The target is an immunity protein 63 domain-containing protein from Eubacteriales, or possibly one domain of it: MLDTRYYEGYEGEGEVKVWSEENGNEDGIVIWIGFFNTILEGCFSSEFQKNGIIECYFNQDGFYDEKWEMKYPHIVLEELKRFNEKLLDTRNEEIIKKSKEVVEQLVSFINMAVRNEKNIYVEYD

The starting binder is a nanobody: QVQLQESGGGLVQAGGSLRLSCAASGSPMNDINDGWYRQAPGKQRELVAVILRRKVQYADSVKGRFTISRDNAKNTVYLQMDSLRPEDTAVYYCNALLSEYGYKPYWGQGTQVTVSS

The two are predicted to dock like this:
Amino acid sequence: MLDTRYYEGYEGEGEVKVWSEENGNEDGIVIWIGFFNTILEGCFSSEFQKNGIIECYFNQDGFYDEKWEMKYPHIVLEELKRFNEKLLDTRNEEIIKKSKEVVEQLVSFINMAVRNEKNIYVEYD
Amino acid sequence: QVQLQESGGGLVQAGGSLRLSCAASGSPMNDINDGWYRQAPGKQRELVAVILRRKVQYADSVKGRFTISRDNAKNTVYLQMDSLRPEDTAVYYCNALLSEYGYKPYWGQGTQVTVSS
Repeated sequence: MLDTRYYEGYEGEGEVKVWSEENGNEDGIVIWIGFFNTILEGCFSSEFQKNGIIECYFNQDGFYDEKWEMKYPHIVLEELKRFNEKLLDTRNEEIIKKSKEVVEQLVSFINMAVRNEKNIYVEYD
Repeated sequence: QVQLQESGGGLVQAGGSLRLSCAASGSPMNDINDGWYRQAPGKQRELVAVILRRKVQYADSVKGRFTISRDNAKNTVYLQMDSLRPEDTAVYYCNALLSEYGYKPYWGQGTQVTVSS
């Protein structure tokens, strides 16, 4: 089942799906591109995290052409846990609040998928 | 139509400097994320420097020597390249990921940088 709470109200704009699949059923989170970019901004550091989501986002054309398989979810978890709202340029309290919620949901989802030995994918649409 | 045009490449001695420019037309450069990439002969294209909104990040091999910046008024992204080395020789490409009406990558045609020893 896909959690669409973080895309509702943004239909027609870009979305990023973070998901796993079992027996043709998709579990994951659909994220408005604005929240996704805000999350990456808050996780930024002075250097690329090798095999992290930020590095791969740029190296794979923003996940536009094909789904990205998250081969090192523990690295992505470390990246997401570094989210710091003080790094954000926006002062929009709703954007900040929702972005923090999305980070928490992504960490929970990734941890669950790893625990259940599921592959995790990311795709822009 | 969005188009990206790189310029500023050329031949330079080791230890020298170059400033690459990537000018966009058809859409504002400040909408989303920009990057500089390079490809040396016989190698895969590699990431050099990126801007995500106002945050910057560099490949380890260029950190401290290269600086990426954006001038939104000129719709242009720059790569200042200092202390150049022969291993920096490559074709340099810029790209932009636009967020509004069609999130797809846009690439320039590339500019050659050659660093002689």

Residues are numbered sequentially along each chain, not by an antibody scheme. On the target, the site includes a helical stretch bearing N37, T38 and E41, the aromatic residues F44, F48, Y57 and F58, loops carrying the acidic D61 and D89, and Y124 on a strand. Every structure and every effect on binding described here is computed, not measured. All mutations are in the binder, and each round starts from the running best.

## Round 1: Positions 53 and 57

R53→L and Q57→F both change CDR2. R53 forms a salt bridge with target E41, rests against N37, and hydrogen bonds to T38 and the G34 backbone. Q57 lies against target F44, E47 and F48, hydrogen bonding to the backbone of S45 and E47. Is this variant expected to retain less affinity than the running best?

Prediction: Yes, far less.

No reliable bound arrangement emerges. Neither hydrophobic replacement can make side-chain hydrogen bonds, a plausible cause, though either mutation could be responsible.

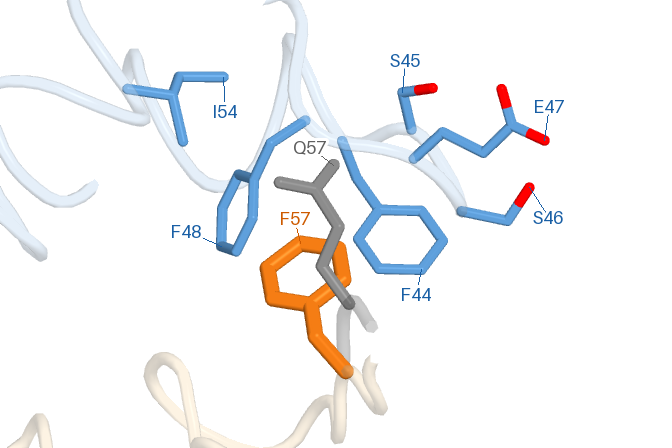
Q57→F beside target F44, S45, E47 and F48, with the old side chain gray, the new one orange and target residues blue. Here and below, any dashes link polar atoms that lie close in one sampled model; the text follows the consensus of the predictions, so the two can differ.

## Round 2: Positions 52 and 105

L52→G changes a CDR2 leucine nestled among target L40, E41, F44 and F58. P105→H changes a CDR3 proline that touches target D61 and Y64. Should the pair strengthen the binder's grip?

Prediction: No, it weakens the grip greatly.

The variant's placement on the target is uncertain. Glycine probably leaves a hydrophobic hollow unfilled, and losing proline may loosen CDR3, but the two effects cannot be separated.

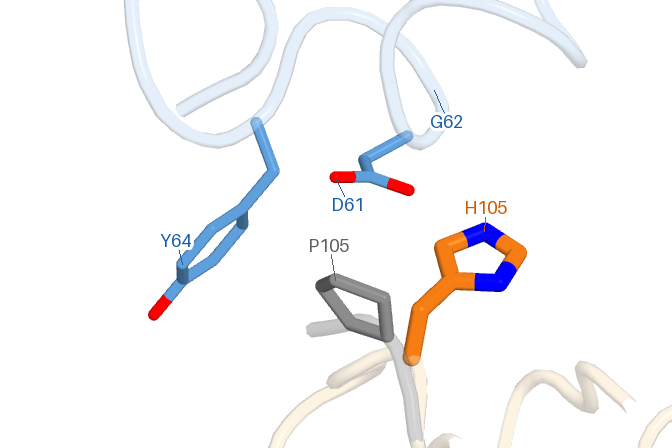
P105→H near target D61, G62 and Y64, with the variant laid onto the earlier design's pose.

## Round 3: Positions 50 and 54

V50→Y and R54→Y put two tyrosines into CDR2. V50 sits against target F48 and F58, while R54 forms a salt bridge with target D89. Is this likely to be a gain or a loss for binding?

Prediction: Seemingly a large loss.

The complex cannot be modelled with confidence. Tyrosine may be too bulky for valine's space between the rings, and at 54 it gives up the charge pairing. Either might account for the result.

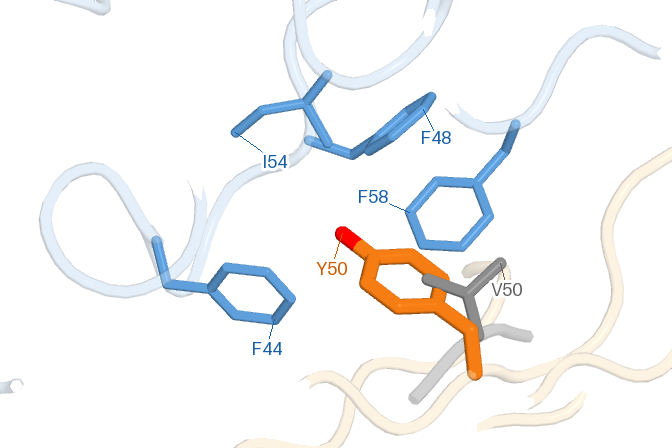
V50→Y among target F44, F48, I54 and F58.

## Round 4: Position 97

L97→I moves a branch on a CDR3 side chain that contacts target Y57 and D61. What might that do to binding strength, if anything?

Prediction: Probably strengthen it.

Isoleucine keeps those contacts and also touches target G62. With size and hydrophobicity essentially unchanged, the likely benefit is a better-fitting shape. L97→I is carried forward.

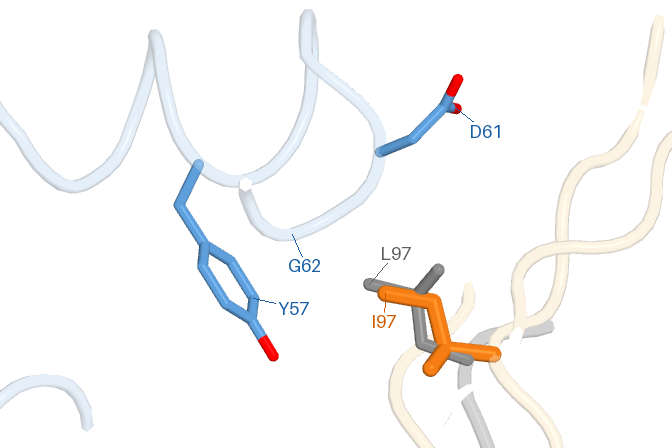
L97→I against target Y57, D61 and G62.

## Round 5: Position 53

R53→S puts a short hydroxyl side chain in place of the arginine that engages target G34, N37, T38 and E41. Should we expect tighter or looser binding?

Prediction: Much looser.

This one change leaves the binder without a dependable docked position. Serine is polar, but it lacks arginine's length and charge, which seem necessary to bridge target T38 and E41.

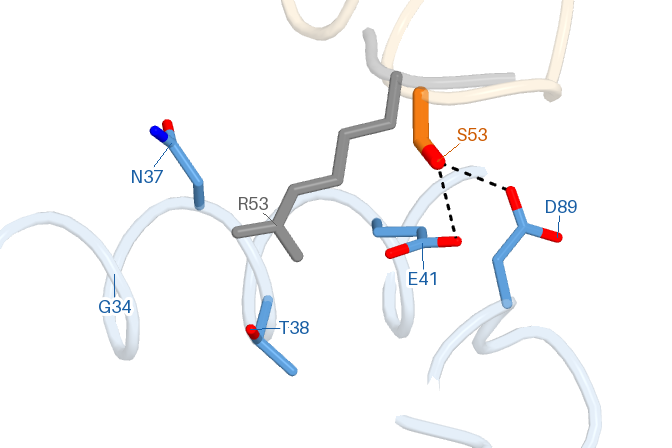
R53→S with target G34, N37, T38, E41 and D89.

## Round 6: Position 58

Y58→R changes a CDR2 tyrosine that only grazes target S46, E47 and F48. Is the variant expected to hold less affinity than the running best?

Prediction: Yes, it holds less.

Arginine brushes the same residues and forms no salt bridge with target E47. The contacts do not explain the decline; perhaps tyrosine helps support the binder's own structure.

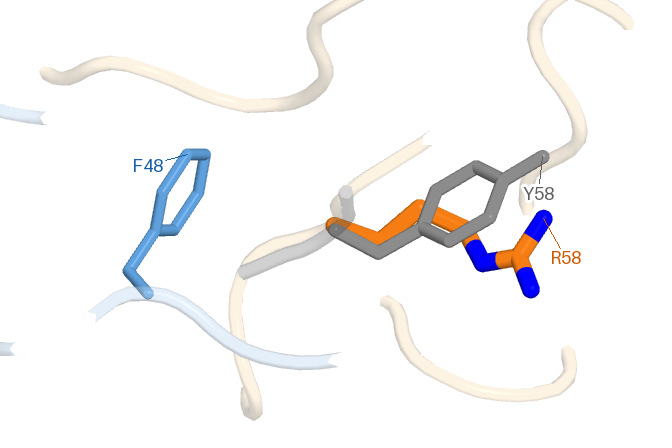
Y58→R near target F48.

## Round 7: Positions 52, 53 and 98

This round combines L52→I, R53→S and L98→D. L52 sits among target L40, E41, F44 and F58, and R53 bonds to target G34, T38 and E41. L98, in CDR3, has no consistent contact. Would these mutations be expected to improve the grip?

Prediction: No, they weaken it considerably.

I52 trades target F44 for I54, and binder V50 also loses touch with F44. S53 hydrogen bonds to target E41 and D89, but the salt bridge and the links to G34 and T38 are gone. D98 stays clear of the target, while binder S99 picks up target N37. Round 5 makes R53→S a strong suspect, though the others may contribute.

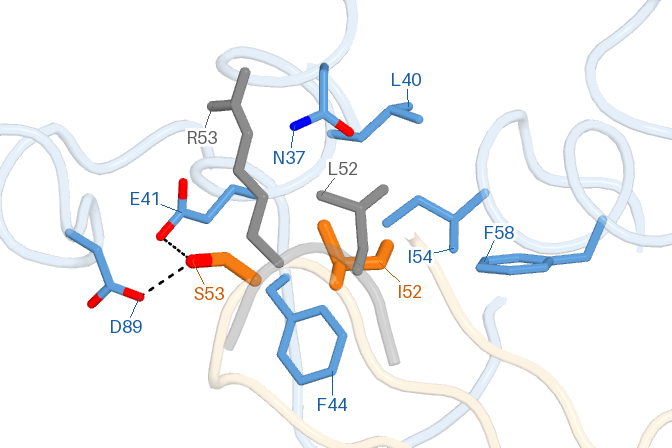
L52→I and R53→S amid target N37, L40, E41, F44, I54, F58 and D89.

## Round 8: Position 53

R53→K keeps the positive charge on the residue that pairs with target E41 and contacts G34, N37 and T38. Does that look like a gain or a loss for binding?

Prediction: It looks like a loss.

Lysine merely rests against target E41, without the salt bridge or hydrogen bonds, although binder Q57 adds a hydrogen bond to the target's F48 backbone. Charge alone appears insufficient. Arginine's broad guanidinium group can serve several partners at once, which lysine's shorter side chain and single amino group do less readily.

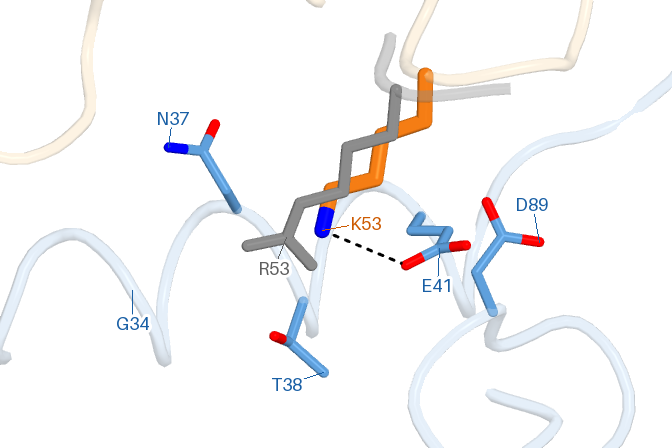
R53→K with target G34, N37, T38, E41 and D89.

## Round 9: Position 52

L52→F brings an aromatic ring to the spot bordered by target L40, E41, F44 and F58. What effect on binding should we expect?

Prediction: Probably a large weakening.

Phenylalanine keeps all those neighbors and adds target N37, and binder W107 gains contact with target D61. However, binder N33 loses its hydrogen bond to target Y57. The ring may be too large for this space, disturbing the fit nearby even as it touches more of the target.

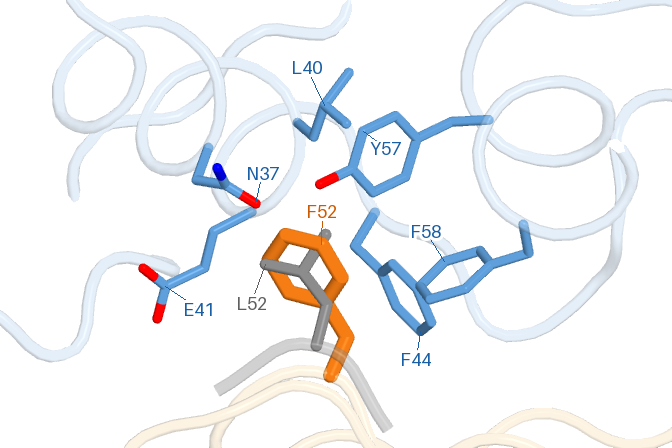
L52→F among target N37, L40, E41, F44, Y57 and F58.

## Round 10: Positions 34 and 99

D34→L changes a CDR1 aspartate that just skims target F58. S99→P changes a CDR3 serine with no lasting target contact. Is binding likely to be tighter or looser?

Prediction: Tighter.

L34 still only skims target F58, but P99 settles against target I33 and Y124 and makes a backbone hydrogen bond to Y124. Binder G102 gains a backbone hydrogen bond to target Y64, and binder K104 a salt bridge with target D65. In exchange, binder P105 leaves target Y64 and binder W107 loses a hydrogen bond to target D61.

Proline may steady CDR3 in a useful shape, and removing an aspartate near an acidic target may also help. Neither mutation is tested alone, and both are carried forward.

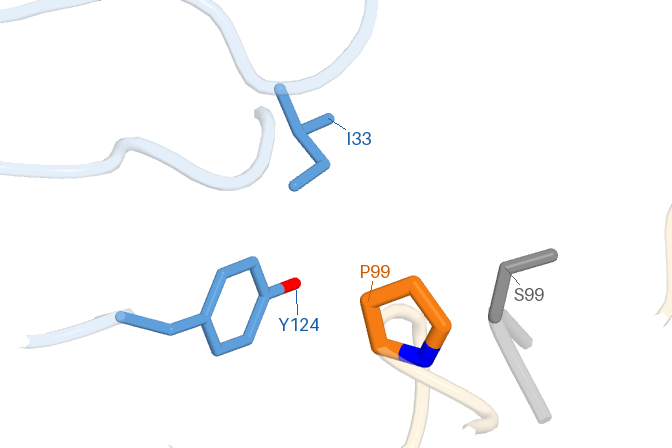
S99→P beside target I33 and Y124, with the old binder laid onto the new pose.

## Round 11: Positions 57 and 102

Q57→V replaces the glutamine that lies along target F44, E47 and F48 and bonds to the S45 and E47 backbone. G102→F replaces the glycine whose backbone bonds to target Y64. Is this variant expected to keep less affinity than the running best?

Prediction: Yes, much less.

V57 touches the target loop from F44 to F48 without the hydrogen bonds, and F102 lies against target Y124 instead of bonding to Y64. The whole binder shifts. New contacts appear, including a salt bridge from binder R45 to target D61, but binder N33 loses target Y57 and F58, and binder V50 also loses F58.

As in round 1, the target loop may need glutamine's amide. Replacing a flexible glycine could equally be distorting CDR3.

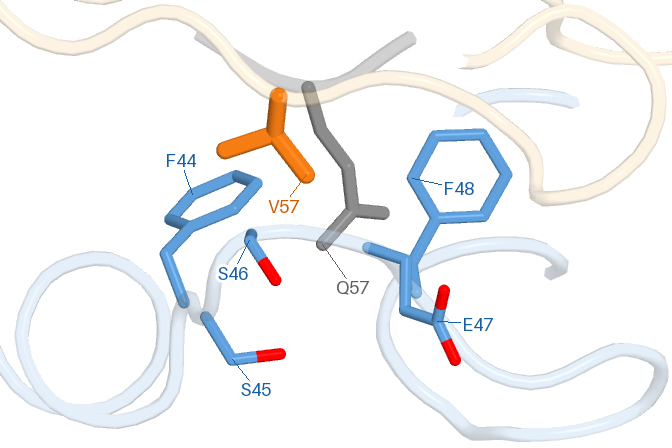
Q57→V along target F44, S45, S46, E47 and F48.

## Round 12: Position 52

L52→I now comes on its own, at a leucine that currently touches target L40, E41 and F44. Should it firm up the grip?

Prediction: No, the grip weakens.

Isoleucine exchanges target E41 for F58. Next door, binder R53 packs against target E41 but loses its hydrogen bond to T38. Branching closer to the backbone may nudge that arginine out of place. Together with round 9, this suggests the position needs leucine's particular shape.

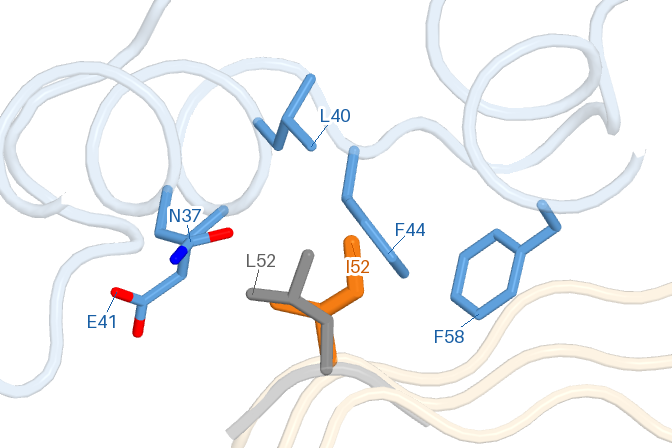
L52→I among target N37, L40, E41, F44 and F58.

## Round 13: Positions 53, 100 and 101

R53→S comes with E100→T and Y101→G in CDR3. R53 engages target N37, T38 and E41, E100 lightly brushes target Y124, and Y101 has no persistent contact. Should we expect a gain or a loss for binding?

Prediction: Seemingly a heavy loss.

S53 touches target E41 and hydrogen bonds to D89, while T100 and G101 make no stable contact. Binder G102 and Y103 gain contacts around target Y124, but binder I97 loses target F58 and D61, and binder K55 stops packing against target E41. The missing arginine is a likely cause, with the CDR3 changes possibly adding to it.

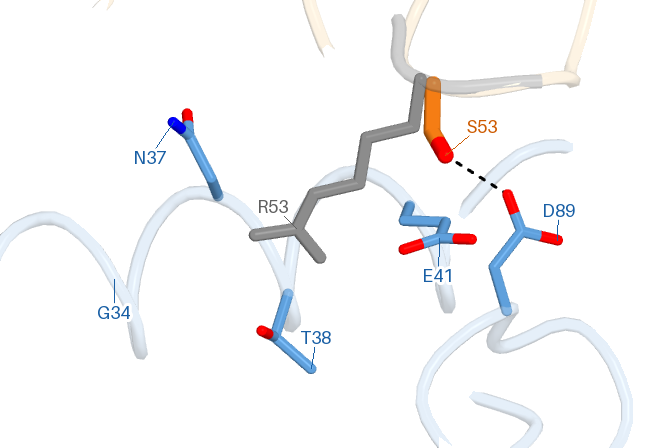
R53→S shown with target G34, N37, T38, E41 and D89.

## Round 14: Positions 56, 98 and 100

The mutations are V56→T, L98→D and E100→T. V56, in CDR2, grazes target F44, L98 makes no regular contact, and E100 brushes target Y124. What are they likely to do to binding strength?

Prediction: Probably increase it.

T56 lightly touches target F44 and S45, D98 stays off the target, and T100 still brushes Y124. Binder R53 regains packing against target E41. These small differences do not clearly explain the gain or single out a mutation. L98→D and E100→T each appeared earlier in much weaker predicted binders, but both times alongside R53→S. All three mutations are carried forward.

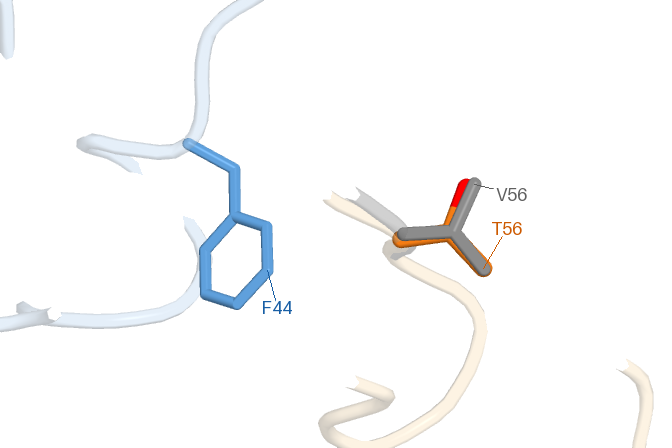
V56→T near target F44.

## Round 15: Positions 32, 53 and 105

I32→S, R53→S and P105→S introduce three serines. I32, in CDR1, has no sustained target contact. R53 holds target N37, T38 and E41, and P105 rests on target D61. Is tighter or looser binding expected?

Prediction: Far looser.

S53 retains only packing against target E41, and neither S32 nor S105 stays in touch with the target. Binder L52, P99 and T100 pick up contacts with target F58, N37 and G14, respectively, apparently without compensating. Losing arginine probably matters again, though the other serines may share the blame.

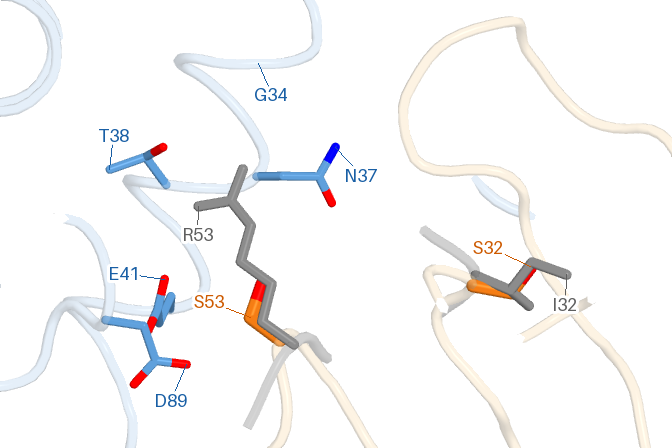
R53→S and I32→S, with target G34, N37, T38, E41 and D89 drawn.

## The best design

The round 14 design is the best overall. It carries D34→L, V56→T, L97→I, L98→D, S99→P and E100→T, has a confidently modelled interface, and is predicted to bind far better than the start.

Its sequence is: QVQLQESGGGLVQAGGSLRLSCAASGSPMNDINLGWYRQAPGKQRELVAVILRRKTQYADSVKGRFTISRDNAKNTVYLQMDSLRPEDTAVYYCNAIDPTYGYKPYWGQGTQVTVSS

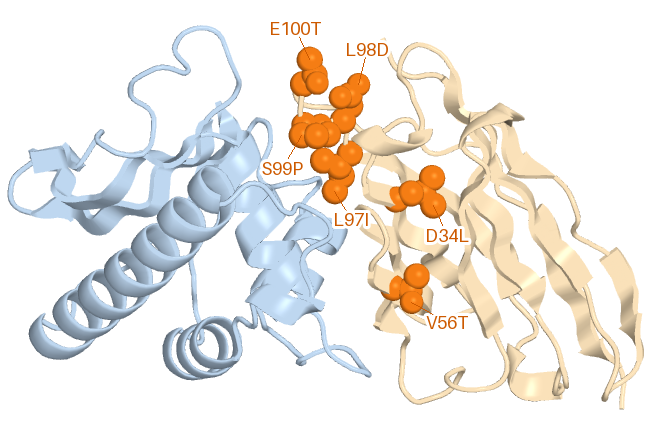
The final complex, with the target pale blue, the binder pale orange and the side chains that differ from the start as orange spheres.

## What this target wants

The predictions favor a closely fitted CDR2. The clearest preferences are arginine at binder position 53, bridging target T38 and E41, and leucine at 52, against target L40, E41 and F44. Serine or lysine at 53, and isoleucine or phenylalanine at 52, each reduce predicted binding on their own. Tyrosine is also preferred to arginine at 58, despite its slight contact.

Less certainly, the predictions favor a compact hydrophobic residue at binder position 50, against the target's phenylalanines, and glutamine at 57, bonding to the target's S45 and E47 backbone. The best design also keeps binder K55 paired with target D89, binder N33 bonded to target Y57, and framework residues Y37 and L47 against target F58, though none of these is tested by mutation.

In CDR3, the predictions favor isoleucine at 97, against target Y57 through G62. Proline at 99, reaching target I33 and Y124, is favored in company with leucine at 34. Overall, they favor refining CDR3 and the interface's edges, while avoiding extra bulk in CDR2's hydrophobic core or the loss of its hydrogen-bonding side chains.